How does an antibody grip a surface where acidic and basic side chains lie close together, with small nonpolar patches between them? A charge that suits one neighbor may repel the next, and burying a polar group costs it its water. This mostly helical site on a Fremauxvirus nuclease poses that problem.

Target sequence: MIENKWVTKVLKPRLKHMFPGCIIMKNDPNDNQGIPDITVVWGGTVAMLEAKKKATAKRQPNQEWYIDHCKHDLSIFAEVVYPENLDEVMDDLYDYFYH

Starting antibody Fv: VH: QVQLQESGPGLVAPSQSLSITCTVSGFSLDDDTVNWVRQPPGKGLEWLGMIYDNGFTKYNSALKSRLSISKDNSKSQVFLKMNSLHTDDTARYYCARNEGELIGYWGQGTTVTVSS VL: DIVLTQSPASLSASVGETVTITCRASGNRPVPLAWYQQKQGKSPQLLVYYASELADGVPSRFSGSGSGTQYSLKINSLQPDDFGSYYCQHYNRSRTFGGGTKLEIK

Folding the sequences together gives this model.
Amino acid sequence: MIENKWVTKVLKPRLKHMFPGCIIMKNDPNDNQGIPDITVVWGGTVAMLEAKKKATAKRQPNQEWYIDHCKHDLSIFAEVVYPENLDEVMDDLYDYFYH
Amino acid sequence: QVQLQESGPGLVAPSQSLSITCTVSGFSLDDDTVNWVRQPPGKGLEWLGMIYDNGFTKYNSALKSRLSISKDNSKSQVFLKMNSLHTDDTARYYCARNEGELIGYWGQGTTVTVSS
Amino acid sequence: DIVLTQSPASLSASVGETVTITCRASGNRPVPLAWYQQKQGKSPQLLVYYASELADGVPSRFSGSGSGTQYSLKINSLQPDDFGSYYCQHYNRSRTFGGGTKLEIK
Repeated sequence: MIENKWVTKVLKPRLKHMFPGCIIMKNDPNDNQGIPDITVVWGGTVAMLEAKKKATAKRQPNQEWYIDHCKHDLSIFAEVVYPENLDEVMDDLYDYFYH
Repeated sequence: QVQLQESGPGLVAPSQSLSITCTVSGFSLDDDTVNWVRQPPGKGLEWLGMIYDNGFTKYNSALKSRLSISKDNSKSQVFLKMNSLHTDDTARYYCARNEGELIGYWGQGTTVTVSS
Repeated sequence: DIVLTQSPASLSASVGETVTITCRASGNRPVPLAWYQQKQGKSPQLLVYYASELADGVPSRFSGSGSGTQYSLKINSLQPDDFGSYYCQHYNRSRTFGGGTKLEIK
């Protein structure tokens, strides 16, 4: 489970600002190894986000499978988010939740 | 205690280049983002750019072609370079560290005058 | 690029009054927005982040709010030390500042 300064000081506050009243849940990696760190509930649906410190951060073996499975099999938003792409991911998430 | 201090040339001729150094203490450049912001006399604030802890940079799009931001983590220094100066580049120049996504800690700034 | 339109450009008010400064973002969605105070001759200081969260040490007579693309900074019970300039700033993709509001206290 990732709970770091960037998630607490940047990602979660940004999500609460963009999607007022959203529920943000931390996913337990011990139960589901490779599961994205965060589930966001808003607008009658869910999204899954994997927070990283940077674009080149090492990925866990099952992580790409979970993201691909969410996108292609479950039709839910799933992305890796890090400081460099935060704004692009928030724009895409906004479009997802409002459509 | 977080501190940032700018050091610059004071007076620079038009068409020349500006170099300003920001020396930081109380935090590591490996951990935090530093911004550059300027303020022309009697006018508002203008964000110039920033350098992330990992060295990635973003710039004000209107000025990007003339700006370069770099750092030396071992010396606790961040550098601003600006080419092709105009008299409109006369301003007080600040370096400032993020707190979260916002600018939380500011230096005192250094005045640069561009005049022939 | 997101443009911030800040109003009014200048404002005079008496000690004890309540004032409101506005900032409108271009586009059609909320933006992350901060407010800064700059006293004459000093560096700016953060007042509000994410539209409504007070920075540490900021008196509760300051408050921020936002709806859609419209944002406000409210100062209740104005004090002599509150005069100076106020700037909004978004921090989506870039860090654009509004044009500023000069608050003069009579």

Structures and binding outcomes here are all computed predictions, with no measured affinities behind them. Numbering is sequential along each chain. Antibody residues and replacements carry VH or VL, and all other residues are the target's. Each trial modifies the current lead, the best design so far.

The first trial combines VH N54L, VH G100S and VL R29Q. Beforehand, VH N54 hydrogen-bonds to E84, VH G100 grazes K9 and V10, and VL R29 forms salt bridges with D91 and D95 beside Y94. Predicted affinity after these replacements: reduced. The leucine rests against K54, the serine bonds to the K9 backbone, and the glutamine keeps only Y94. Lost polar contacts with the acids may outweigh the gains.

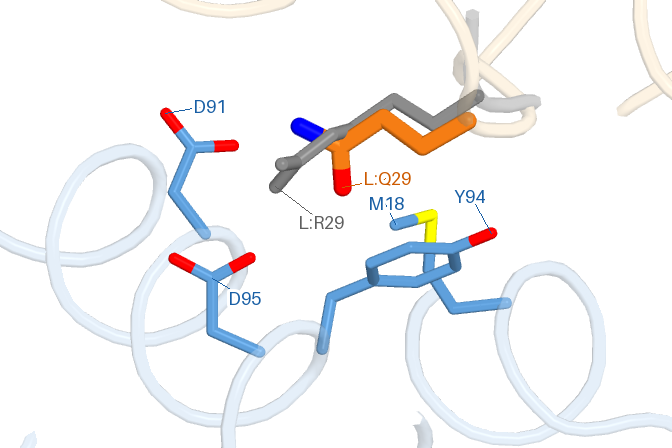
VL R29Q near D91, Y94 and D95, with the old side chain gray, the new one orange and target residues blue. In every panel, a dashed line is a polar contact in that particular model; the text goes by what most predictions agree on, which may be fewer bonds.

Next come VH D32Y, VH E101V and VL Y50R. VH D32 has no stable partner, VH E101 pairs with R14 and touches V10, and VL Y50 lies against P13, R14 and H17. These replacements severely compromise predicted affinity. No reliable binding pose emerges. Removing an acid and adding an arginine near R14 could be unfavorable, but the causes cannot be separated.

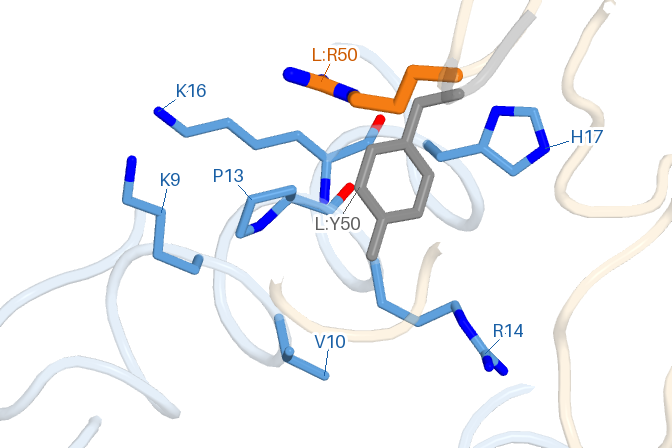
VL Y50R, overlaid on the earlier design's pose, near P13, R14 and H17.

Another trial makes VH Y52L, VL Y50E and VL N92D, where the old residues contact P83, the P13/R14/H17 patch and D87, respectively. The model suggests that affinity ends up lower than before. The glutamate gains a salt bridge with R14 but gives up H17, the leucine loses P83, and the aspartate sits near D87 and D91. Repulsion and lost ring packing plausibly outweigh the new ion pair.

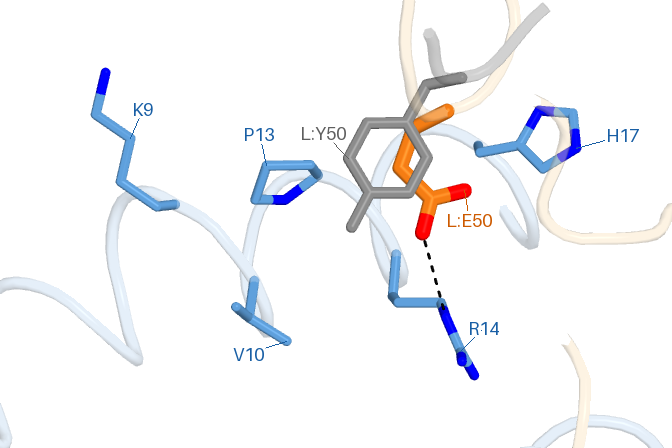
VL Y50E beside P13, R14 and H17.

VH D32G and VH F56N alter an aspartate with no lasting contact and a ring that leans on E84. Against the current lead, the pair likely loses on predicted binding. The asparagine still touches E84 and adds a hydrogen bond, while the glycine contacts nothing steadily. An exposed hydrogen bond may be worth less than a ring's broad surface, or glycine may loosen its loop.

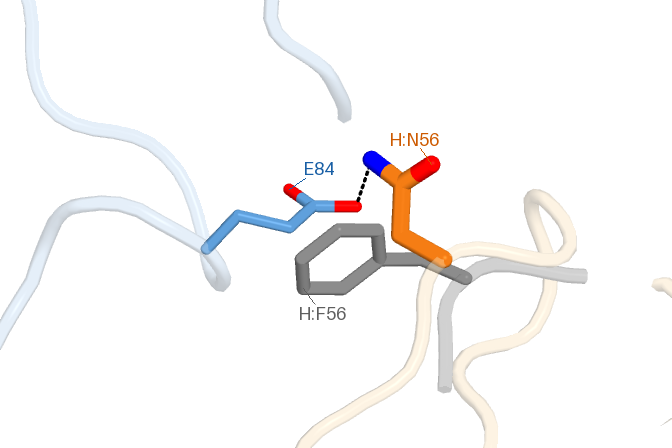
VH F56N next to E84.

The following trial joins VH E99S, VL R29W and VL P30L. VH E99 pairs with K9, VL R29 with D91 and D95, and VL P30 touches Y94. For this variant, modelled binding probably deteriorates. The leucine reaches Y94 and Y98, but serine and tryptophan find no steady partners. Surrendering salt bridges on both sides of the site is a possible cause.

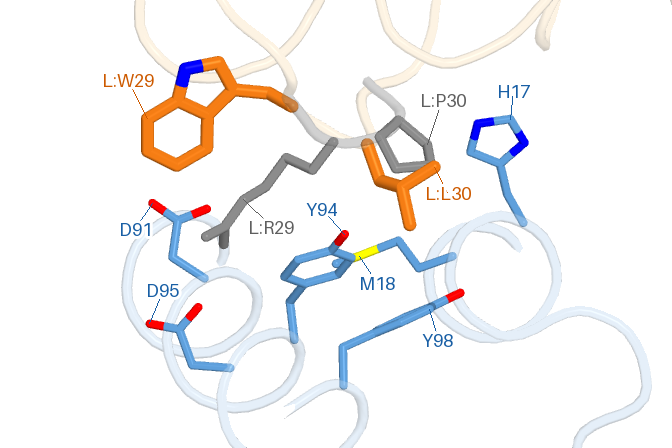
VL P30L and VL R29W near D91, Y94, D95 and Y98.

VL P30K, on its own, replaces the proline that touches Y94. Predicted affinity after this replacement: improved. The residue now lies along M18, Y94 and Y98 and hydrogen-bonds to H17 through backbone atoms, while VL R95 gains a salt bridge with D87. Lysine's long hydrocarbon stem seems to cover surface that proline cannot reach. This variant becomes the current lead.

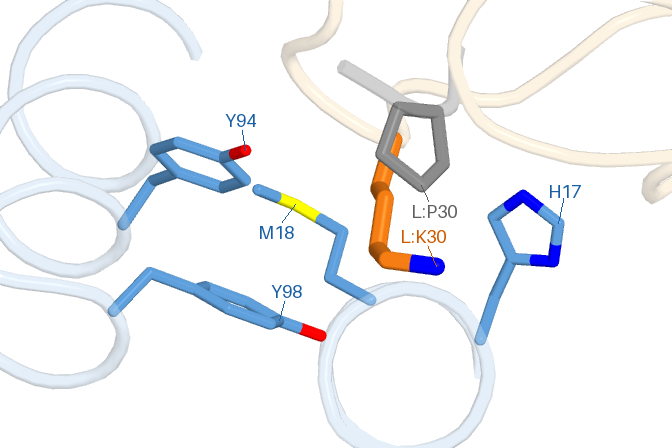
VL P30K among H17, M18, Y94 and Y98.

VH D32Y is then paired with VL R93Y. In the current lead, VH D32 forms a salt bridge with K5, and VL R93 forms one with D91 while lying against D87 and E88. The replacements sharply compromise computed affinity. The complex has no trustworthy pose, and either tyrosine could be responsible, since each removes a complementary charge.

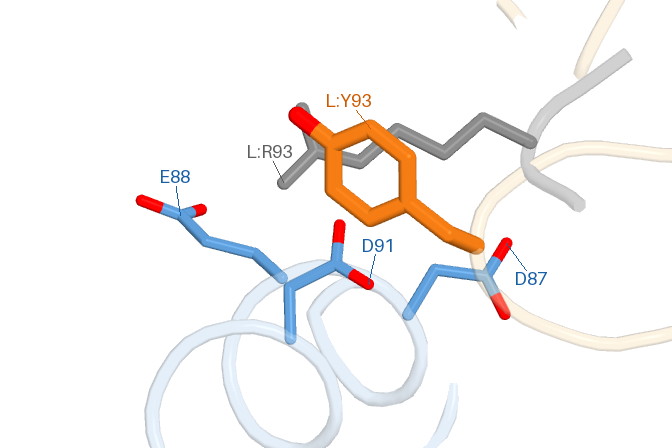
VL R93Y, overlaid on the earlier design's pose, near D87, E88 and D91.

VH D32Y alone tests the aspartate paired with K5. The model suggests that it leaves affinity far lower than before. Again no dependable pose appears, so this replacement could account for both earlier collapses. The lost salt bridge is unlikely to be the whole reason, because it is absent from the starting design, and the variant with glycine here still docks. The bulky ring may disturb the loop or its approach to the target.

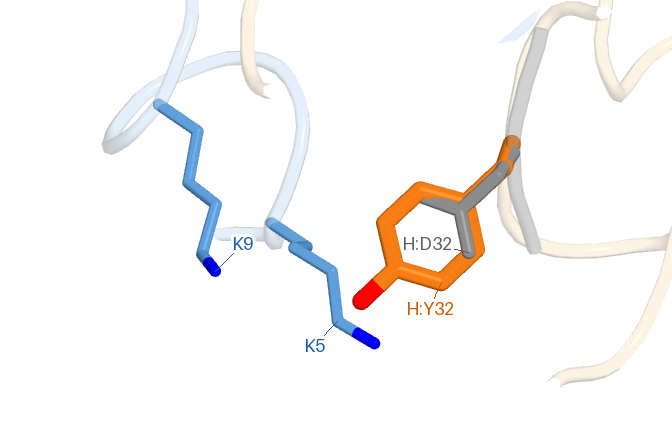
VH D32Y near K5 and K9.

Next are VH N54S, VH G100W and VL P32L. The asparagine bonds to E84, the glycine only brushes K9 and V10, and the proline contacts R14 and H17. Against the current lead, this set likely wins on predicted binding. Serine preserves the E84 bond, tryptophan spreads over K5, K9 and V10, and leucine adds M18. Broader nonpolar contact is a reasonable explanation, though no single replacement can be credited. All three are carried forward.

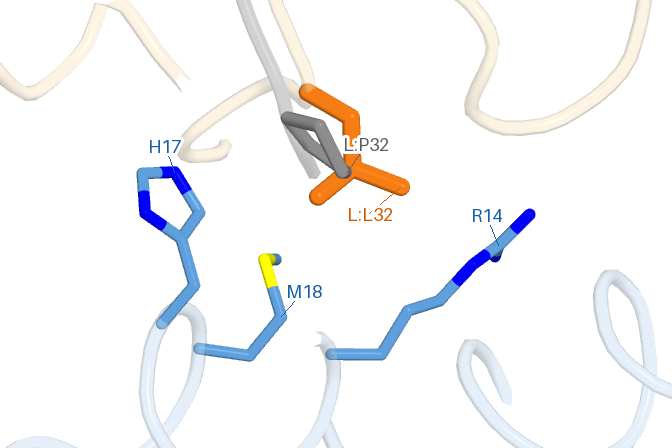
VL P32L beside R14, H17 and M18.

VH W100G, VL R29I and VL R93Y remove the tryptophan on K5, K9 and V10, the arginine pairing with D91 and D95, and the arginine at E88 and D91. For this variant, modelled binding probably persists about unchanged. Glycine and isoleucine contribute little contact, but tyrosine hydrogen-bonds to D91 and lies against D87 and E88. Salt bridges also form from VH E99 to K9 and from VL K30 to D91, perhaps compensating. The current lead stays.

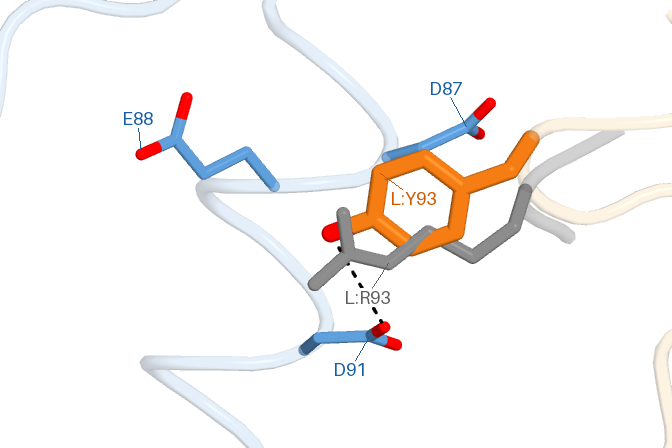
VL R93Y beside D87, E88 and D91.

VH F56V and VH K58Y change the ring on E84 and a lysine paired with D87. Predicted affinity after these replacements: reduced. Valine still touches E84 and tyrosine bonds to its backbone, but the D87 salt bridge disappears, as does a bond from the VL Y91 backbone to R14. A smaller side chain and a lost positive charge may both suit this acidic patch poorly.

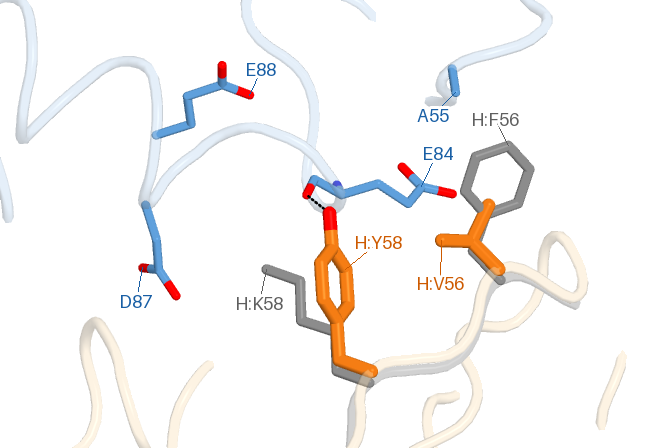
VH K58Y and VH F56V near E84, D87 and E88.

VL Y50W enlarges the ring lying against P13, R14 and H17. This replacement compromises predicted affinity. Tryptophan keeps P13 and H17 but loses R14, suggesting that tyrosine's shape fits the patch better than a larger ring does.

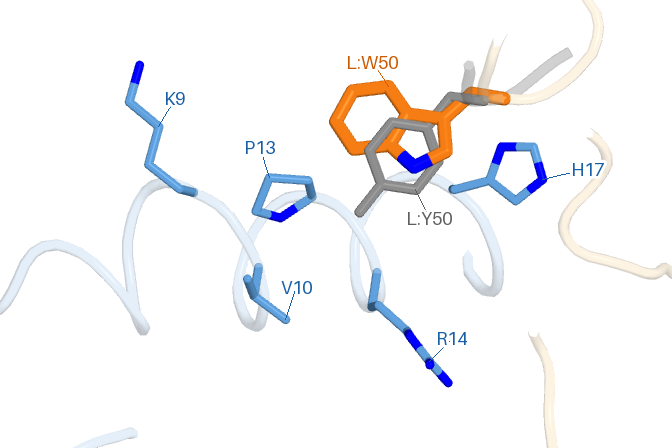
VL Y50W beside P13, R14 and H17.

Another set comprises VH S54R, VL Y91N and VL R93S. VH S54 bonds to E84, the VL Y91 backbone bonds to R14, and VL R93 contacts E88 and pairs with D91. The model suggests that affinity falls far below that of the current lead. With no credible pose, contacts cannot explain the result. Crowding by the new arginine or weakened support for the VL loop are possibilities.

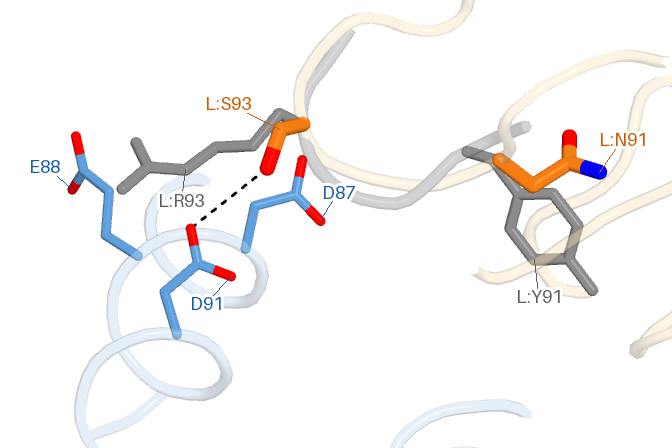
VL R93S and VL Y91N near D87, E88 and D91.

VH Y52F and VL R93K alter the ring on P83 and E84 and the arginine at E88 and D91. Against the current lead, the pair likely wins on predicted binding. Phenylalanine keeps both contacts, and lysine retains the D91 salt bridge while adding packing and a backbone hydrogen bond with D87. VL N92 gains a bond to R14 as VL Y91 loses its own. The loop may seat better, though shedding the tyrosine hydroxyl could also help. Both replacements join the current lead.

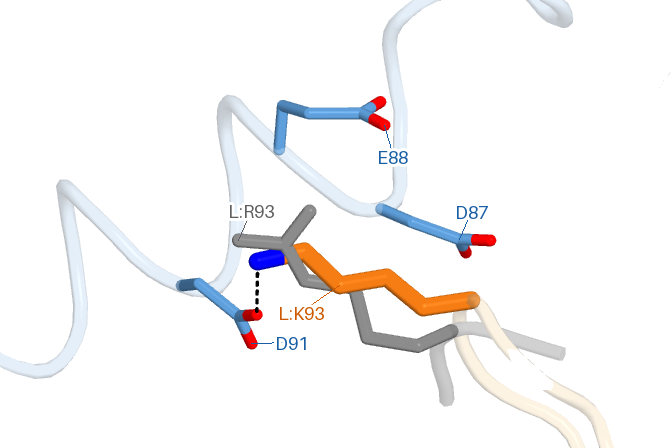
VL R93K beside D87, E88 and D91.

VH F56S and VL N92Y replace the ring on E84 and an asparagine that bonds to R14 and D91 and touches D87. For this variant, modelled binding probably deteriorates. Tyrosine contacts R14, M18, D87, M90 and D91, but serine scarcely reaches E84, and the salt bridges from VH K58 to D87 and VL R29 to D91 vanish. The added bulk may displace its neighbors, or losing the VH ring may dominate.

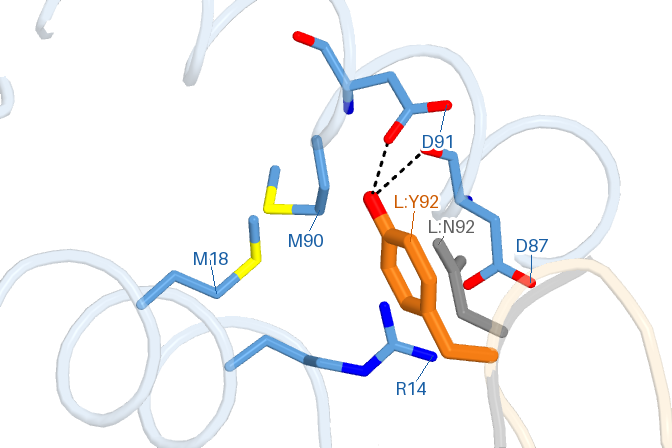
VL N92Y among R14, M18, D87, M90 and D91.

VL R29A and VL K30V shorten the arginine paired with D91 and D95 and the lysine on H17, M18 and Y94. Predicted affinity after these replacements: essentially unchanged. Alanine makes no steady contact, while valine keeps M18 and Y94. New hydrogen bonds from VL N28 to Y94 and VL E53 to H17 may offset the losses. The VL R29 salt bridges thus appear dispensable in this setting, and the current lead is retained.

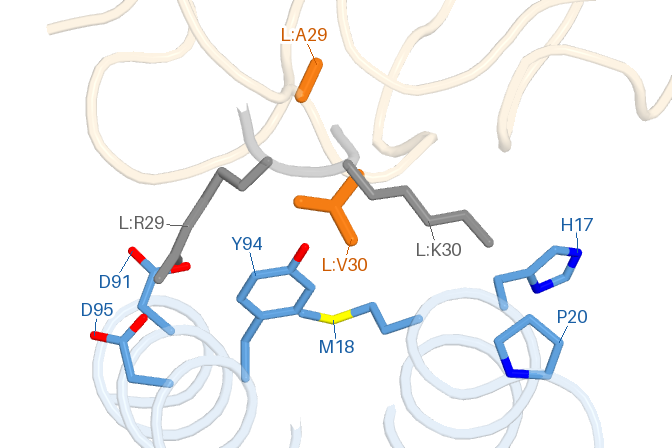
VL K30V and VL R29A near H17, M18, D91, Y94 and D95.

The best design overall carries VH Y52F, VH N54S, VH G100W, VL P30K, VL P32L and VL R93K. It is predicted to bind far better than the start, with a confidently modelled interface.

Final antibody Fv: VH: QVQLQESGPGLVAPSQSLSITCTVSGFSLDDDTVNWVRQPPGKGLEWLGMIFDSGFTKYNSALKSRLSISKDNSKSQVFLKMNSLHTDDTARYYCARNEWELIGYWGQGTTVTVSS VL: DIVLTQSPASLSASVGETVTITCRASGNRKVLLAWYQQKQGKSPQLLVYYASELADGVPSRFSGSGSGTQYSLKINSLQPDDFGSYYCQHYNKSRTFGGGTKLEIK

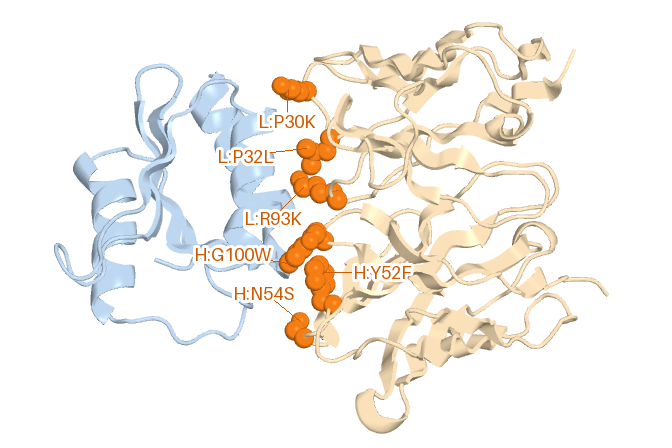
The final complex, with the target pale blue, the antibody pale orange and side chains that differ from the start as orange spheres.

On the target's basic and nonpolar side, the predictions favor close packing. Tyrosine at VL 50 fits P13, R14 and H17, and a side chain with a hydrocarbon stem at VL 30 reaches M18 and Y94. Leucine at VL 32 and tryptophan at VH 100 extend the coverage, although their individual value is unresolved. Glutamate at VH 101 supplies a partner for R14.

On the acidic side, they favor aromatic rings at VH 52 and VH 56 against P83 and E84, small hydrogen-bonding residues at VH 54 and VL 92, and lysines at VH 58 and VL 93 facing D87, E88 and D91. VL 29 appears more forgiving.

The clearest things to avoid are tyrosine at VH 32 and tryptophan at VL 50. Combined trials also caution against an acid at VL 92 and against shrinking VH 56. Here, a new contact seems to help most when the surrounding ones survive.